Changing a nanobody against a bacterial globin, round by round

The target is a globin domain-containing protein from Pseudodonghicola xiamenensis, and the sequence used may be just one domain of it. The site is a largely helical surface where nonpolar side chains lie among polar and charged ones.

Target sequence: MILATTEGLRKTLPLVFGKKAAIADQFFDKVFLTAPEMRQFFPHNYGRRKELFATFLTQVALGAECDGVMEQVAQQLATRHRTLGVRPEHYRVGNQALAEAFKTTLADRLSAEELRRWIDVFTRFNQRLAELAA

Starting nanobody (VHH): QVQLQESGGGLVQAGGSLRLSCAASGSISSFNLLGWYRQAPGKLRELVAAIISGSLYVYADSVKGRFTISRDNAKNTVYLQMNSLKAEDTAVYYCNAFKLTSESYYEYWGQGTQVTVSS

Predicted structure:
């Protein structure tokens, strides 16, 4: 399923890539408003947090476009998340925050279908990440 | 327009080693993915190894511990060191690069180099 959405995503990939910093800002704003305790997973200063999350967005977006990459990215990130003690409820908060960040940042720039496809890619990636980290 | 050229393939006995090189005609330092794929006859092309966003190194499960991807930005070259080779590693190996900007994406493939592992 993850691979089945890759062709429809290539056309809008540069736009998502170009907005990765804005998506990161929205993500952290929503996470910390909703679940302040999750700040423990992001002990870095603002600039460092934004850089790490933008890197995450880029890795997942590339995984969606490059055959076989998505699973390996998920495996690598799951090891890091497991070490930090991230729990299932934290993944749910993060996924909801990310969906809202996409909507807030890109609703004026993507069709409704394009936006749904991107949100679905990250939702399925985060589900897989949670499974691997359990 | 970047061109990729693989070299270093050939015939090797099981247990042996080969080092593949992929020379790029331009700078590789800005690429978001640099990688190796392989395709055996009658099979789908599969990921072997990749460097993602300059810092994340990933490997197919079948090659972990035996293969190492690396790069030399000064020489615009990506390498695949292949140790403890097995018959199932026989395939054409392709260099792949993916560059992403806020305006467009670019994907490049080499023409491939044959690796044949005899038992």
């Amino acid at each position: 399923m993850i691979l089945a959405t890759t062709e429809g995503l290539r056309k809008t990939l540069p736009l998502v890539f170009g907005k990765k910093a804005a998506i990161a800002d929205q993500f952290f704003d929503k996470v910390f408003l909703t679940a302040p305790e999750m700040r423990q997973f992001f002990p870095h200063n603002y600039g460092r947090r934004k850089e790490l999350f933008a890197t995450f967005l880029t890795q997942v977006a590339l995984g969606a476009e490059c055959d076989g990459v998505m699973e390996q990215v998920a495996q690598q990130l799951a090891t890091r998340h497991r070490t930090l003690g991230v729990r299932p409820e934290h993944y749910r908060v993060g996924n909801q925050a990310l969906a809202e960040a996409f909507k807030t940042t890109l609703a004026d720039r993507l069709s409704a279908e394009e936006l749904r496809r991107w949100i679905d890619v990250f939702t399925r990636f985060n589900q897989r990440l949670a499974e691997l980290a359990a | 327009q970047v061109q990729l050229q693989e070299s270093g393939g050939g015939l090797v006995q099981a247990g042996g080693s080969l080092r593949l090189s992929c020379a790029a005609s331009g700078s590789i330092s800005s690429f978001n993915l640099l990688g190796w794929y392989r395709q055996a006859p009658g099979k789908l092309r599969e990921l072997v190894a990749a460097i993602i966003s300059g810092s994340l190194y990933v490997y197919a499960d079948s090659v972990k511990g035996r293969f190492t991807i690396s790069r030399d930005n000064a020489k615009n070259t990506v390498y695949l060191q292949m140790n403890s080779l097995k018959a199932e590693d026989t395939a054409v190996y392709y260099c792949n690069a993916f560059k992403l900007t806020s305006e467009s994406y670019y994907e490049y493939w080499g023409q491939g180099t044959q690796v044949t592992v005899s038992s």

Nothing here comes from a binding experiment; every structure and outcome is a prediction. Residues are numbered sequentially along each chain, not by an antibody scheme.

At the start, the binder's CDR3 loop lies against target R10, L13, P14 and F17, CDR2 against target Q59, Q72, V73 and Q76, and CDR1 against target L62, C66 and V69. Each round alters the current lead, initially this starting design, and is compared with it. Changes always refer to binder residues.

1. The first round makes L33K/Y57F/Y105F. L33 rests on target C66 and V69, the Y57 backbone hydrogen-bonds to target Q76, and Y105 lies on target R10 and P14. When these changes are modeled, the complex is stabilized, and the variant becomes the current lead. K33 forms a salt bridge with target E65, though it also nears the positive R10, and binder S55 gains a hydrogen bond to target Q59. Both phenylalanines keep the tyrosines' contacts, suggesting that the hydroxyls are dispensable. No single change can be credited.

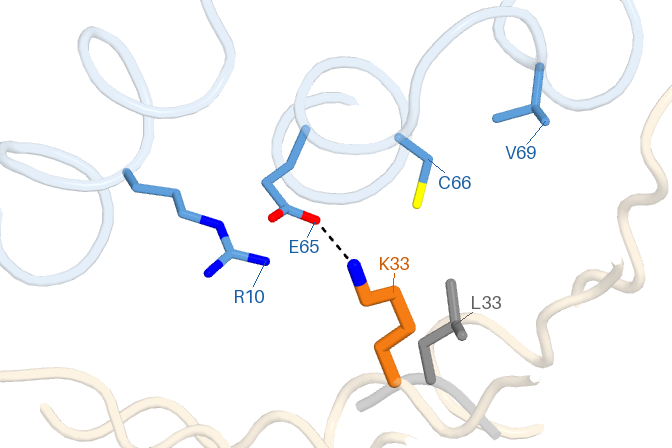
L33K beside target R10, E65, C66 and V69, with the old side chain in gray, the new one in orange and target residues in blue. Throughout, dashed lines are the polar contacts of just the one model drawn; some don't hold up in repeat predictions, and the text doesn't count them.

2. Next is I52W, at a CDR2 residue that leans on target L62. Carrying I52W, the binder is predicted to bind far worse than the current lead. Tryptophan touches target Q59, L62, G63 and V69, but binder K33 leaves C66 and binder S55 loses its bond to Q59. The large ring probably crowds its neighbors, so touching more of the target need not mean fitting it better.

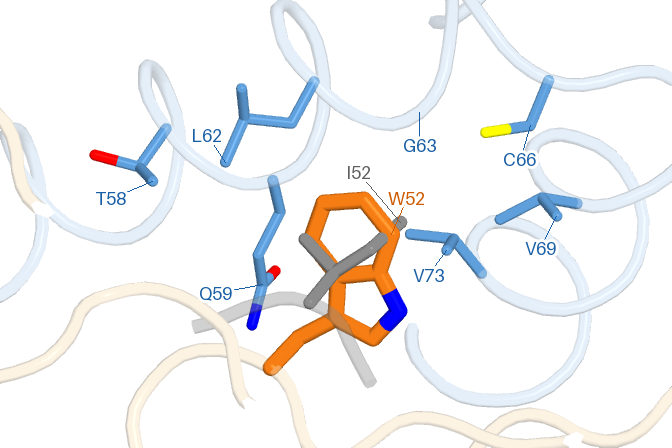
I52W among target Q59, L62, G63 and V69.

3. L100V shortens a CDR3 side chain that nestles against target L13, P14, F17 and L62. Here is the prediction for L100V: binding is down. Valine keeps L13, P14 and F17 but no longer reaches L62. Leucine's extra length seems to fill this nonpolar patch more completely.

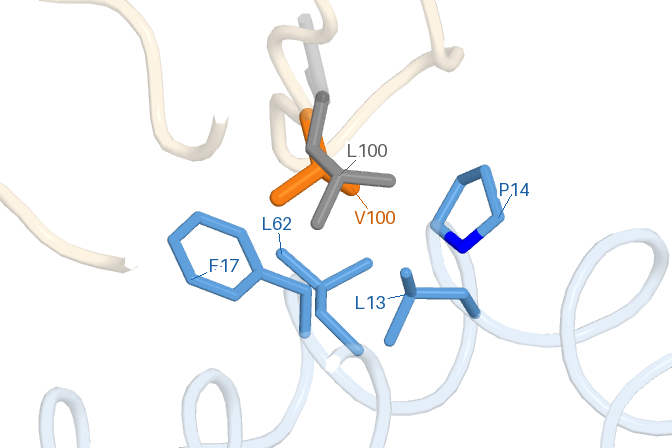
L100V with target L13, P14, F17 and L62.

4. In L56T/T101V, the old leucine contacts target Q59 and Q76, while the old threonine only grazes target P14 and F17. The pair is likely a setback. T56 hydrogen-bonds to Q59 and touches target V73 but gives up Q76, and V101 makes no lasting contact. Reduced nonpolar bulk at position 56 may be the cost, although the changes are not tested separately.

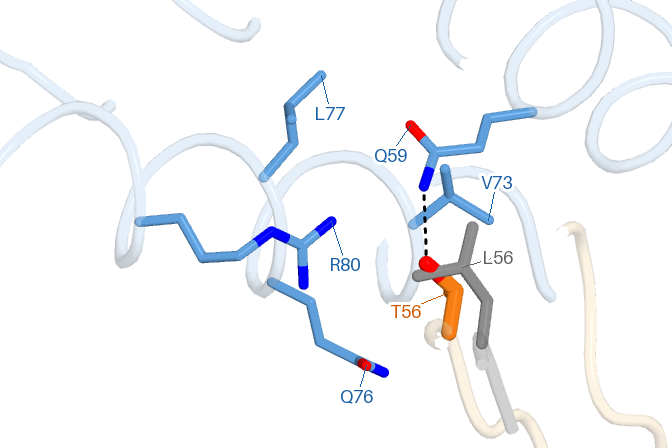
L56T near target Q59, V73 and Q76.

5. This round tries K33H/F57Y/Y59S. K33 pairs with target E65 and touches C66, while the backbones of F57 and Y59 bond to target Q76 and Q72, respectively. Should the binder carry these changes, its predicted affinity will fall sharply. The binder shifts on the target: H33 meets L62 with no salt bridge, Y57 loses the Q76 bond, and S59 keeps the bond to Q72. Since the starting design makes the Q76 bond with tyrosine at 57, the other changes are likelier causes of the shift.

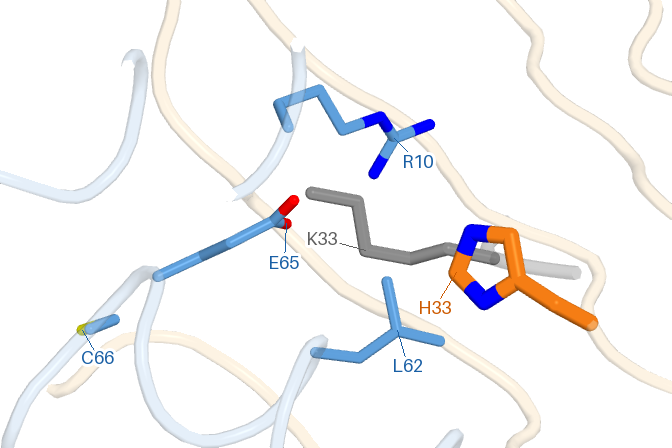
K33H with target R10, L62, E65 and C66.

6. L56S/L100A/T101I alters both CDR2 and CDR3. L56 sits on target Q59 and Q76, L100 covers the patch around target F17, and T101 skims its edge. This variant's computed binding is much weaker than that of the current lead. No reliable placement of the binder emerges, so new contacts cannot be described. Shrinking both leucines at once plausibly removes too much nonpolar support.

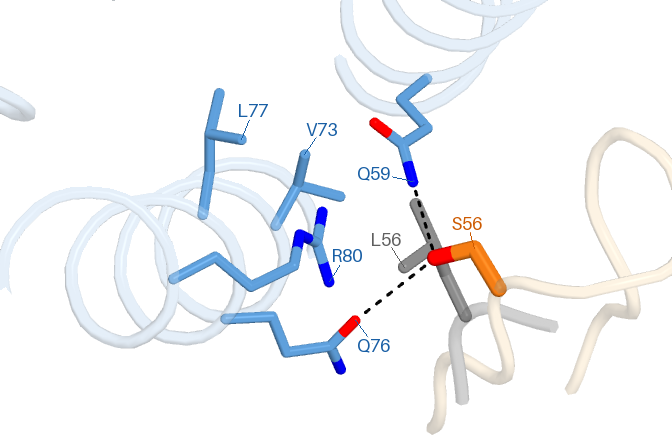
L56S near target Q59, V73, Q76 and L77.

7. L100D puts a negative charge where leucine meets target L13, P14, F17 and L62. When L100D is modeled, the complex is strongly destabilized. The binder moves, and aspartate forms a salt bridge with target K20 while keeping only F17 from the old patch. A carboxylate is costly to strip of water, and the new charge pair apparently cannot repay the lost hydrophobic packing.

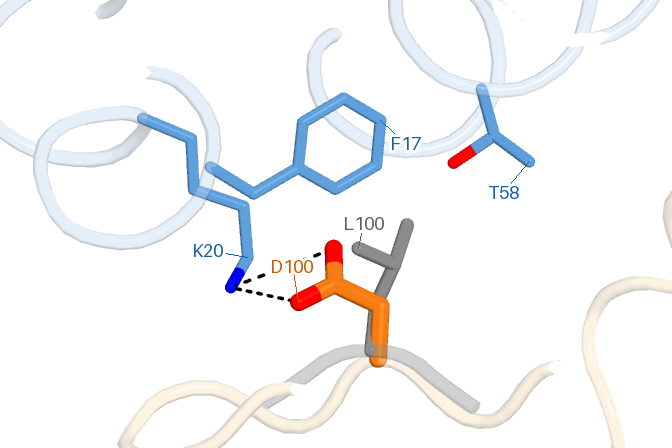
L100D with target F17, K20 and T58, the old binder superimposed on the new pose.

8. S53T/E107Q changes a serine that brushes target T58, Q59 and L62, and a glutamate that forms a salt bridge with target R10. Carrying both, the binder is expected to bind worse than the current lead. T53 settles against target T58 and bonds to Q59 through its backbone, but Q107 hardly reaches R10. Losing the charge pair is a plausible cause, though binder I52 also slips off target L62.

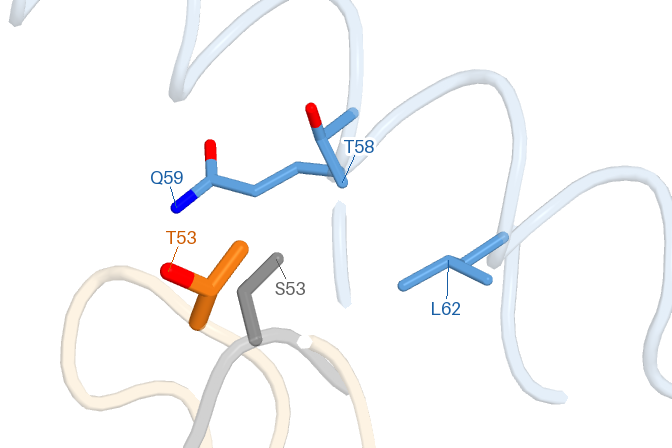
S53T beside target T58, Q59 and L62.

9. In L56M/E103V, the leucine again starts on target Q59 and Q76, and the glutamate makes only glancing contact with target P14. The forecast for this pair is that binding is down. Methionine extends its contacts to target V73 and L77, while V103 stays peripheral. These contacts do not explain the loss; methionine's flexibility or the removed charge could contribute.

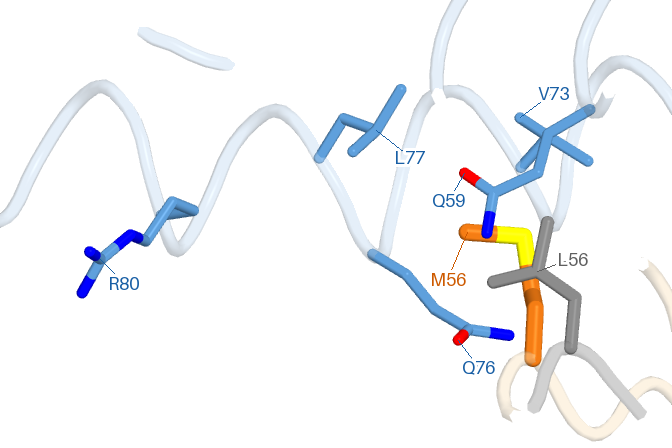
L56M with target Q59, V73, Q76 and L77.

10. F57H replaces a residue that engages target Q76 through a backbone hydrogen bond. F57H is likely a wash, and the current lead stays. Histidine keeps the same bond. Because the main chain supplies this contact, the kind of ring attached appears to matter little.

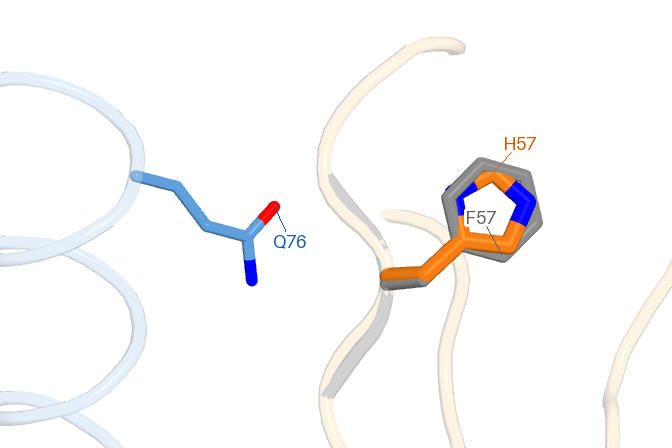
F57H next to target Q76.

11. L56I swaps the leucine on target Q59 and Q76 for its isomer. Should the binder carry L56I, its affinity is predicted to rise, and this variant becomes the current lead. Isoleucine packs against target Q59, V73 and L77. Methionine reached these too, so contact alone is probably not the explanation. A stiffer, beta-branched side chain that remains large and nonpolar may fit this spot better.

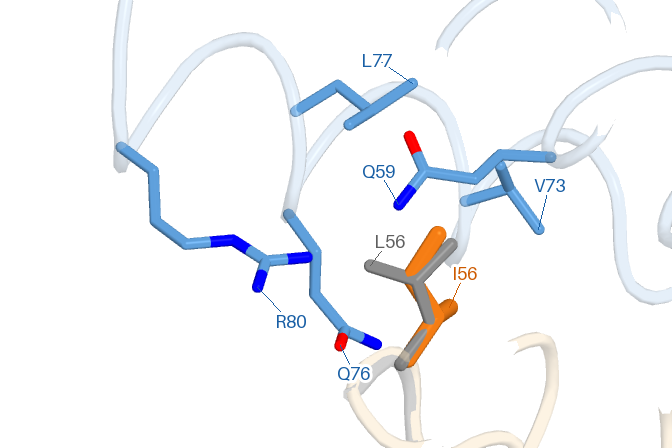
L56I with target Q59, V73, Q76 and L77.

12. V58T exchanges a methyl for a hydroxyl on a valine that lies against target V69 and Q72. The V58T variant's modeled binding is far weaker than that of the current lead. Threonine keeps V69 and hydrogen-bonds to the backbone of target D67. Meanwhile binder I56 leaves target L77, binder S55 loses a backbone bond to target R80, and binder F57 switches its bond from Q76 to Q72. The new polar contact seems to draw CDR2 out of register.

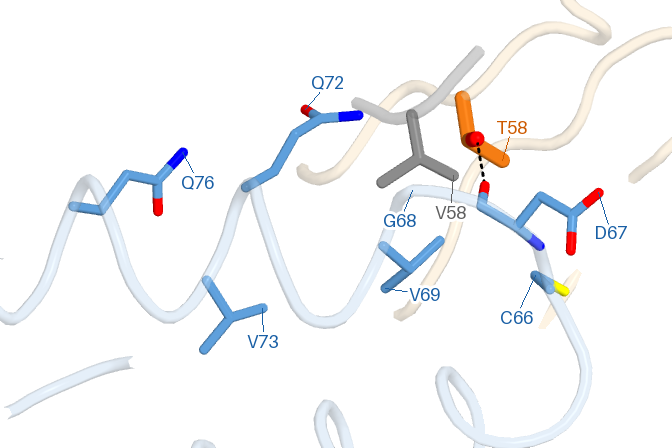
V58T among target D67, V69, Q72 and Q76.

13. N32D/K33L/I56L adds an acid and restores two starting residues. N32 touches target L62, K33 pairs with target E65, and I56 contacts target Q59, V73 and L77. When this combination is modeled, the complex is markedly destabilized. D32 and L33 make only faint contacts, the salt bridge is gone, and L56 misses L77. Round 11 suggests that I56L accounts for some of the loss, and a charge near nonpolar L62 may add to it.

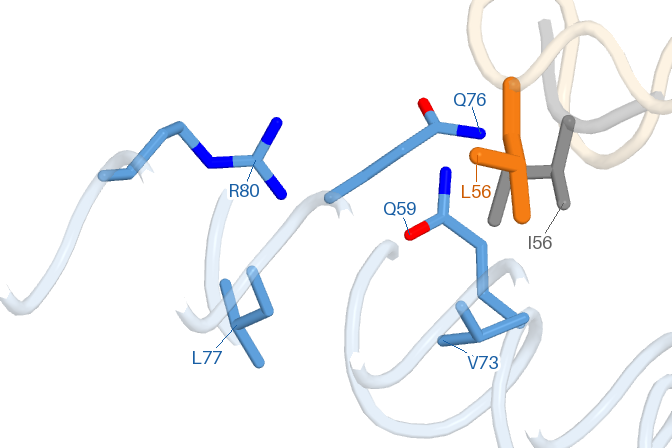
I56L with target Q59, V73, Q76 and L77.

14. I56S/F98I/F105V makes three side chains smaller. I56 meets target Q59, V73 and L77, F98 meets target L13 and L62, and F105 meets target R10 and P14. Carrying these changes, the binder is predicted to bind less well than the current lead. S56 offers only a hydrogen bond to target Q76, and I98 loses L13, which V105 picks up. Less buried nonpolar surface is the likely reason, though it cannot be pinned on one position.

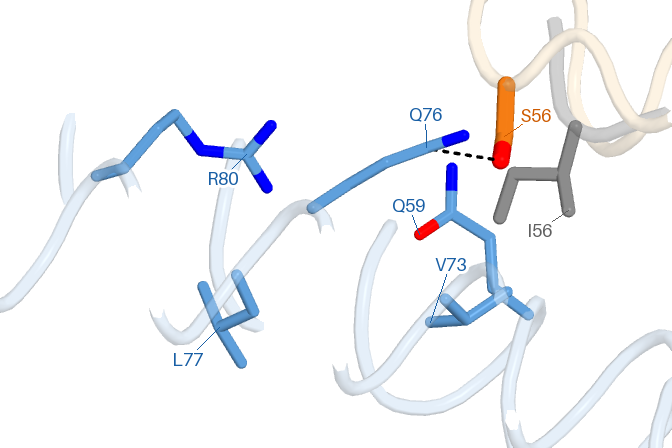
I56S near target Q59, V73, Q76 and L77.

15. S55D/S102E introduces two acids. The S55 backbone bonds to target R80, and S102 lightly brushes target P14 and G18. The computed call is that binding is up, making this variant the current lead. E102 lies on G18 and forms a salt bridge with target K20. D55 keeps the R80 bond, and binder S53 and G54 add backbone bonds to target Q59 and R80, respectively. Unlike L100D, this pair reaches K20 without sacrificing the leucine. Both acids may suit their positive surroundings, but their shares are unknown.

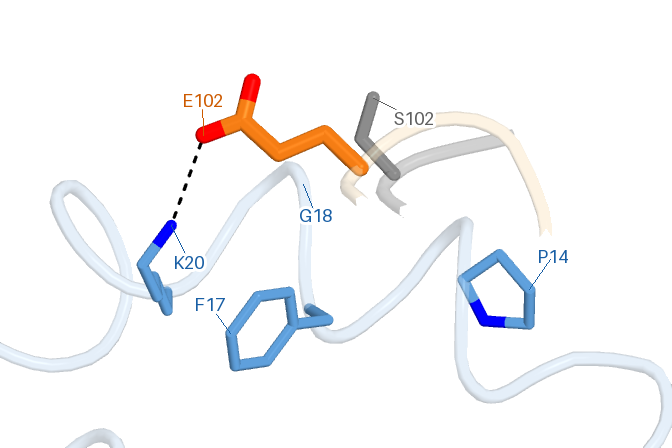
S102E with target P14, F17, G18 and K20.

16. S53R/G54L/V58Y enlarges three CDR2 residues. The backbones of S53 and G54 bond to target Q59 and R80, and V58 touches target V69 and Q72. The combination is likely a major setback. R53 spreads over target T55, T58 and Q59, Y58 keeps the valine's partners, and binder D55 gains a salt bridge with R80, but L54 has no stable contact. The contacts hardly explain so large a drop. The loop may need glycine's backbone freedom or lack room for the added bulk.

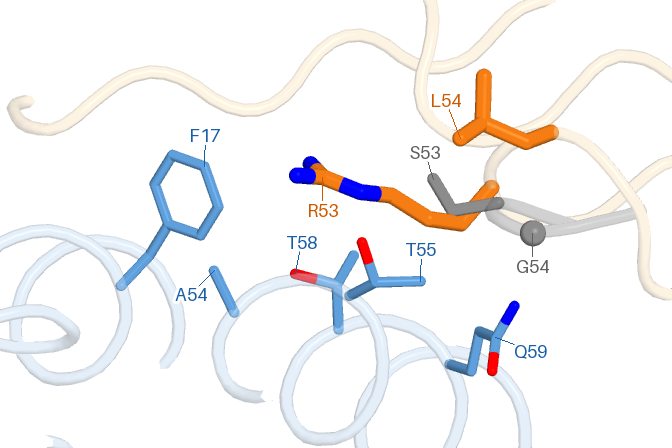
S53R and G54L near target T55, T58 and Q59.

17. In Y59H/L100T, the tyrosine's backbone bonds to target Q72, and the leucine covers target L13, P14 and F17. Should the binder carry this pair, its affinity is expected to fall. H59 preserves the backbone bond, whereas T100 retains only F17. Together with the valine and aspartate results, this suggests that a shorter or more polar residue at 100 leaves the patch underfilled.

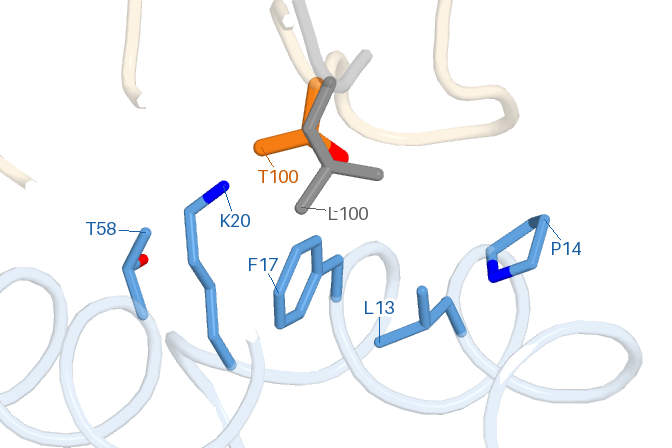
L100T with target L13, P14 and F17.

18. G54A/I56L/V58S alters a glycine bonded to target R80, an isoleucine on target Q59, V73, Q76 and L77, and a valine on target V69 and Q72. This variant's predicted binding is much weaker than that of the current lead. The binder shifts, A54 loses contact, and L56 slides toward V69 and Q72. S58 bonds to the backbone of target D67 while binder F57 bonds to Q72, as with V58T. That repetition hints that a small hydroxyl-bearing residue at 58 favors a poorer arrangement, though all three changes may contribute.

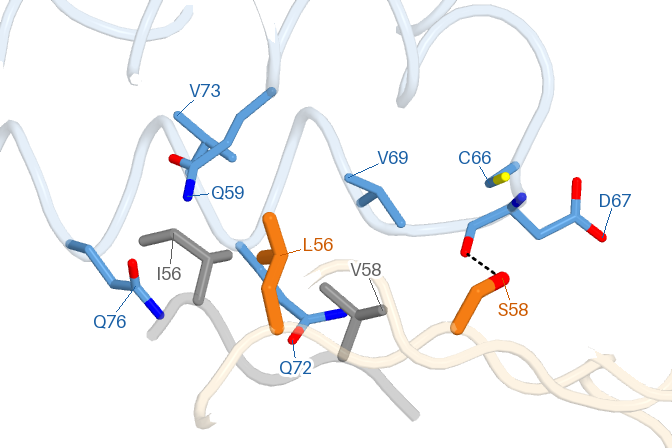
I56L and V58S among target Q59, D67, V69, Q72 and V73.

The best design overall comes from round 15 and carries L33K/S55D/L56I/Y57F/S102E/Y105F. It is predicted to bind far better than the starting design, with a confidently modeled interface.

Final sequence: QVQLQESGGGLVQAGGSLRLSCAASGSISSFNKLGWYRQAPGKLRELVAAIISGDIFVYADSVKGRFTISRDNAKNTVYLQMNSLKAEDTAVYYCNAFKLTEESFYEYWGQGTQVTVSS

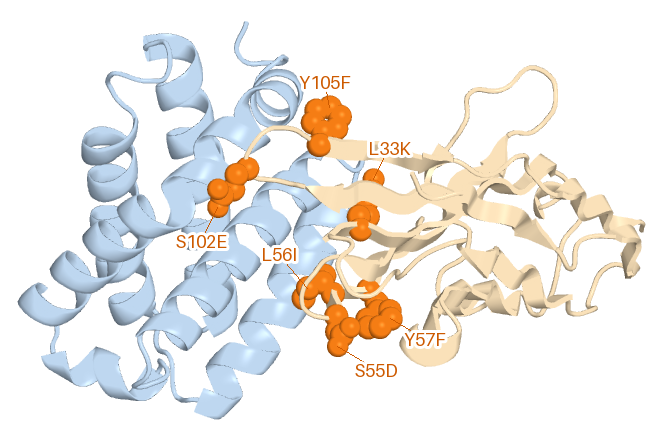
The whole final complex, with the target in pale blue, the binder in pale orange and side chains that differ from the start as orange spheres.

Against this target, the predictions favor well-fitted nonpolar side chains in two regions. In the binder's CDR3, L100 covers target L13, P14 and F17, flanked by F98 and F105. In CDR2, I52 meets target Q59 and L62, I56 reaches target V73 and L77, and V58 rests on target V69 and Q72. Backbone hydrogen bonds from binder positions 53, 54, 55, 57 and 59 hold this loop against target Q59, R80, Q76 and Q72. The ring at 57 can vary, while glycine appears the safer choice at 54.

Acids appear to belong at the margins, with binder E107 facing target R10, E102 facing K20 and D55 near R80. Binder K33 is carried forward, but its salt bridge is not among the final contacts, so its role is uncertain. The predictions disfavor tryptophan at 52, small polar residues at 56 or 58, and shorter or charged residues at 100. Here, a new hydrogen bond or salt bridge is not expected to make up for lost nonpolar packing.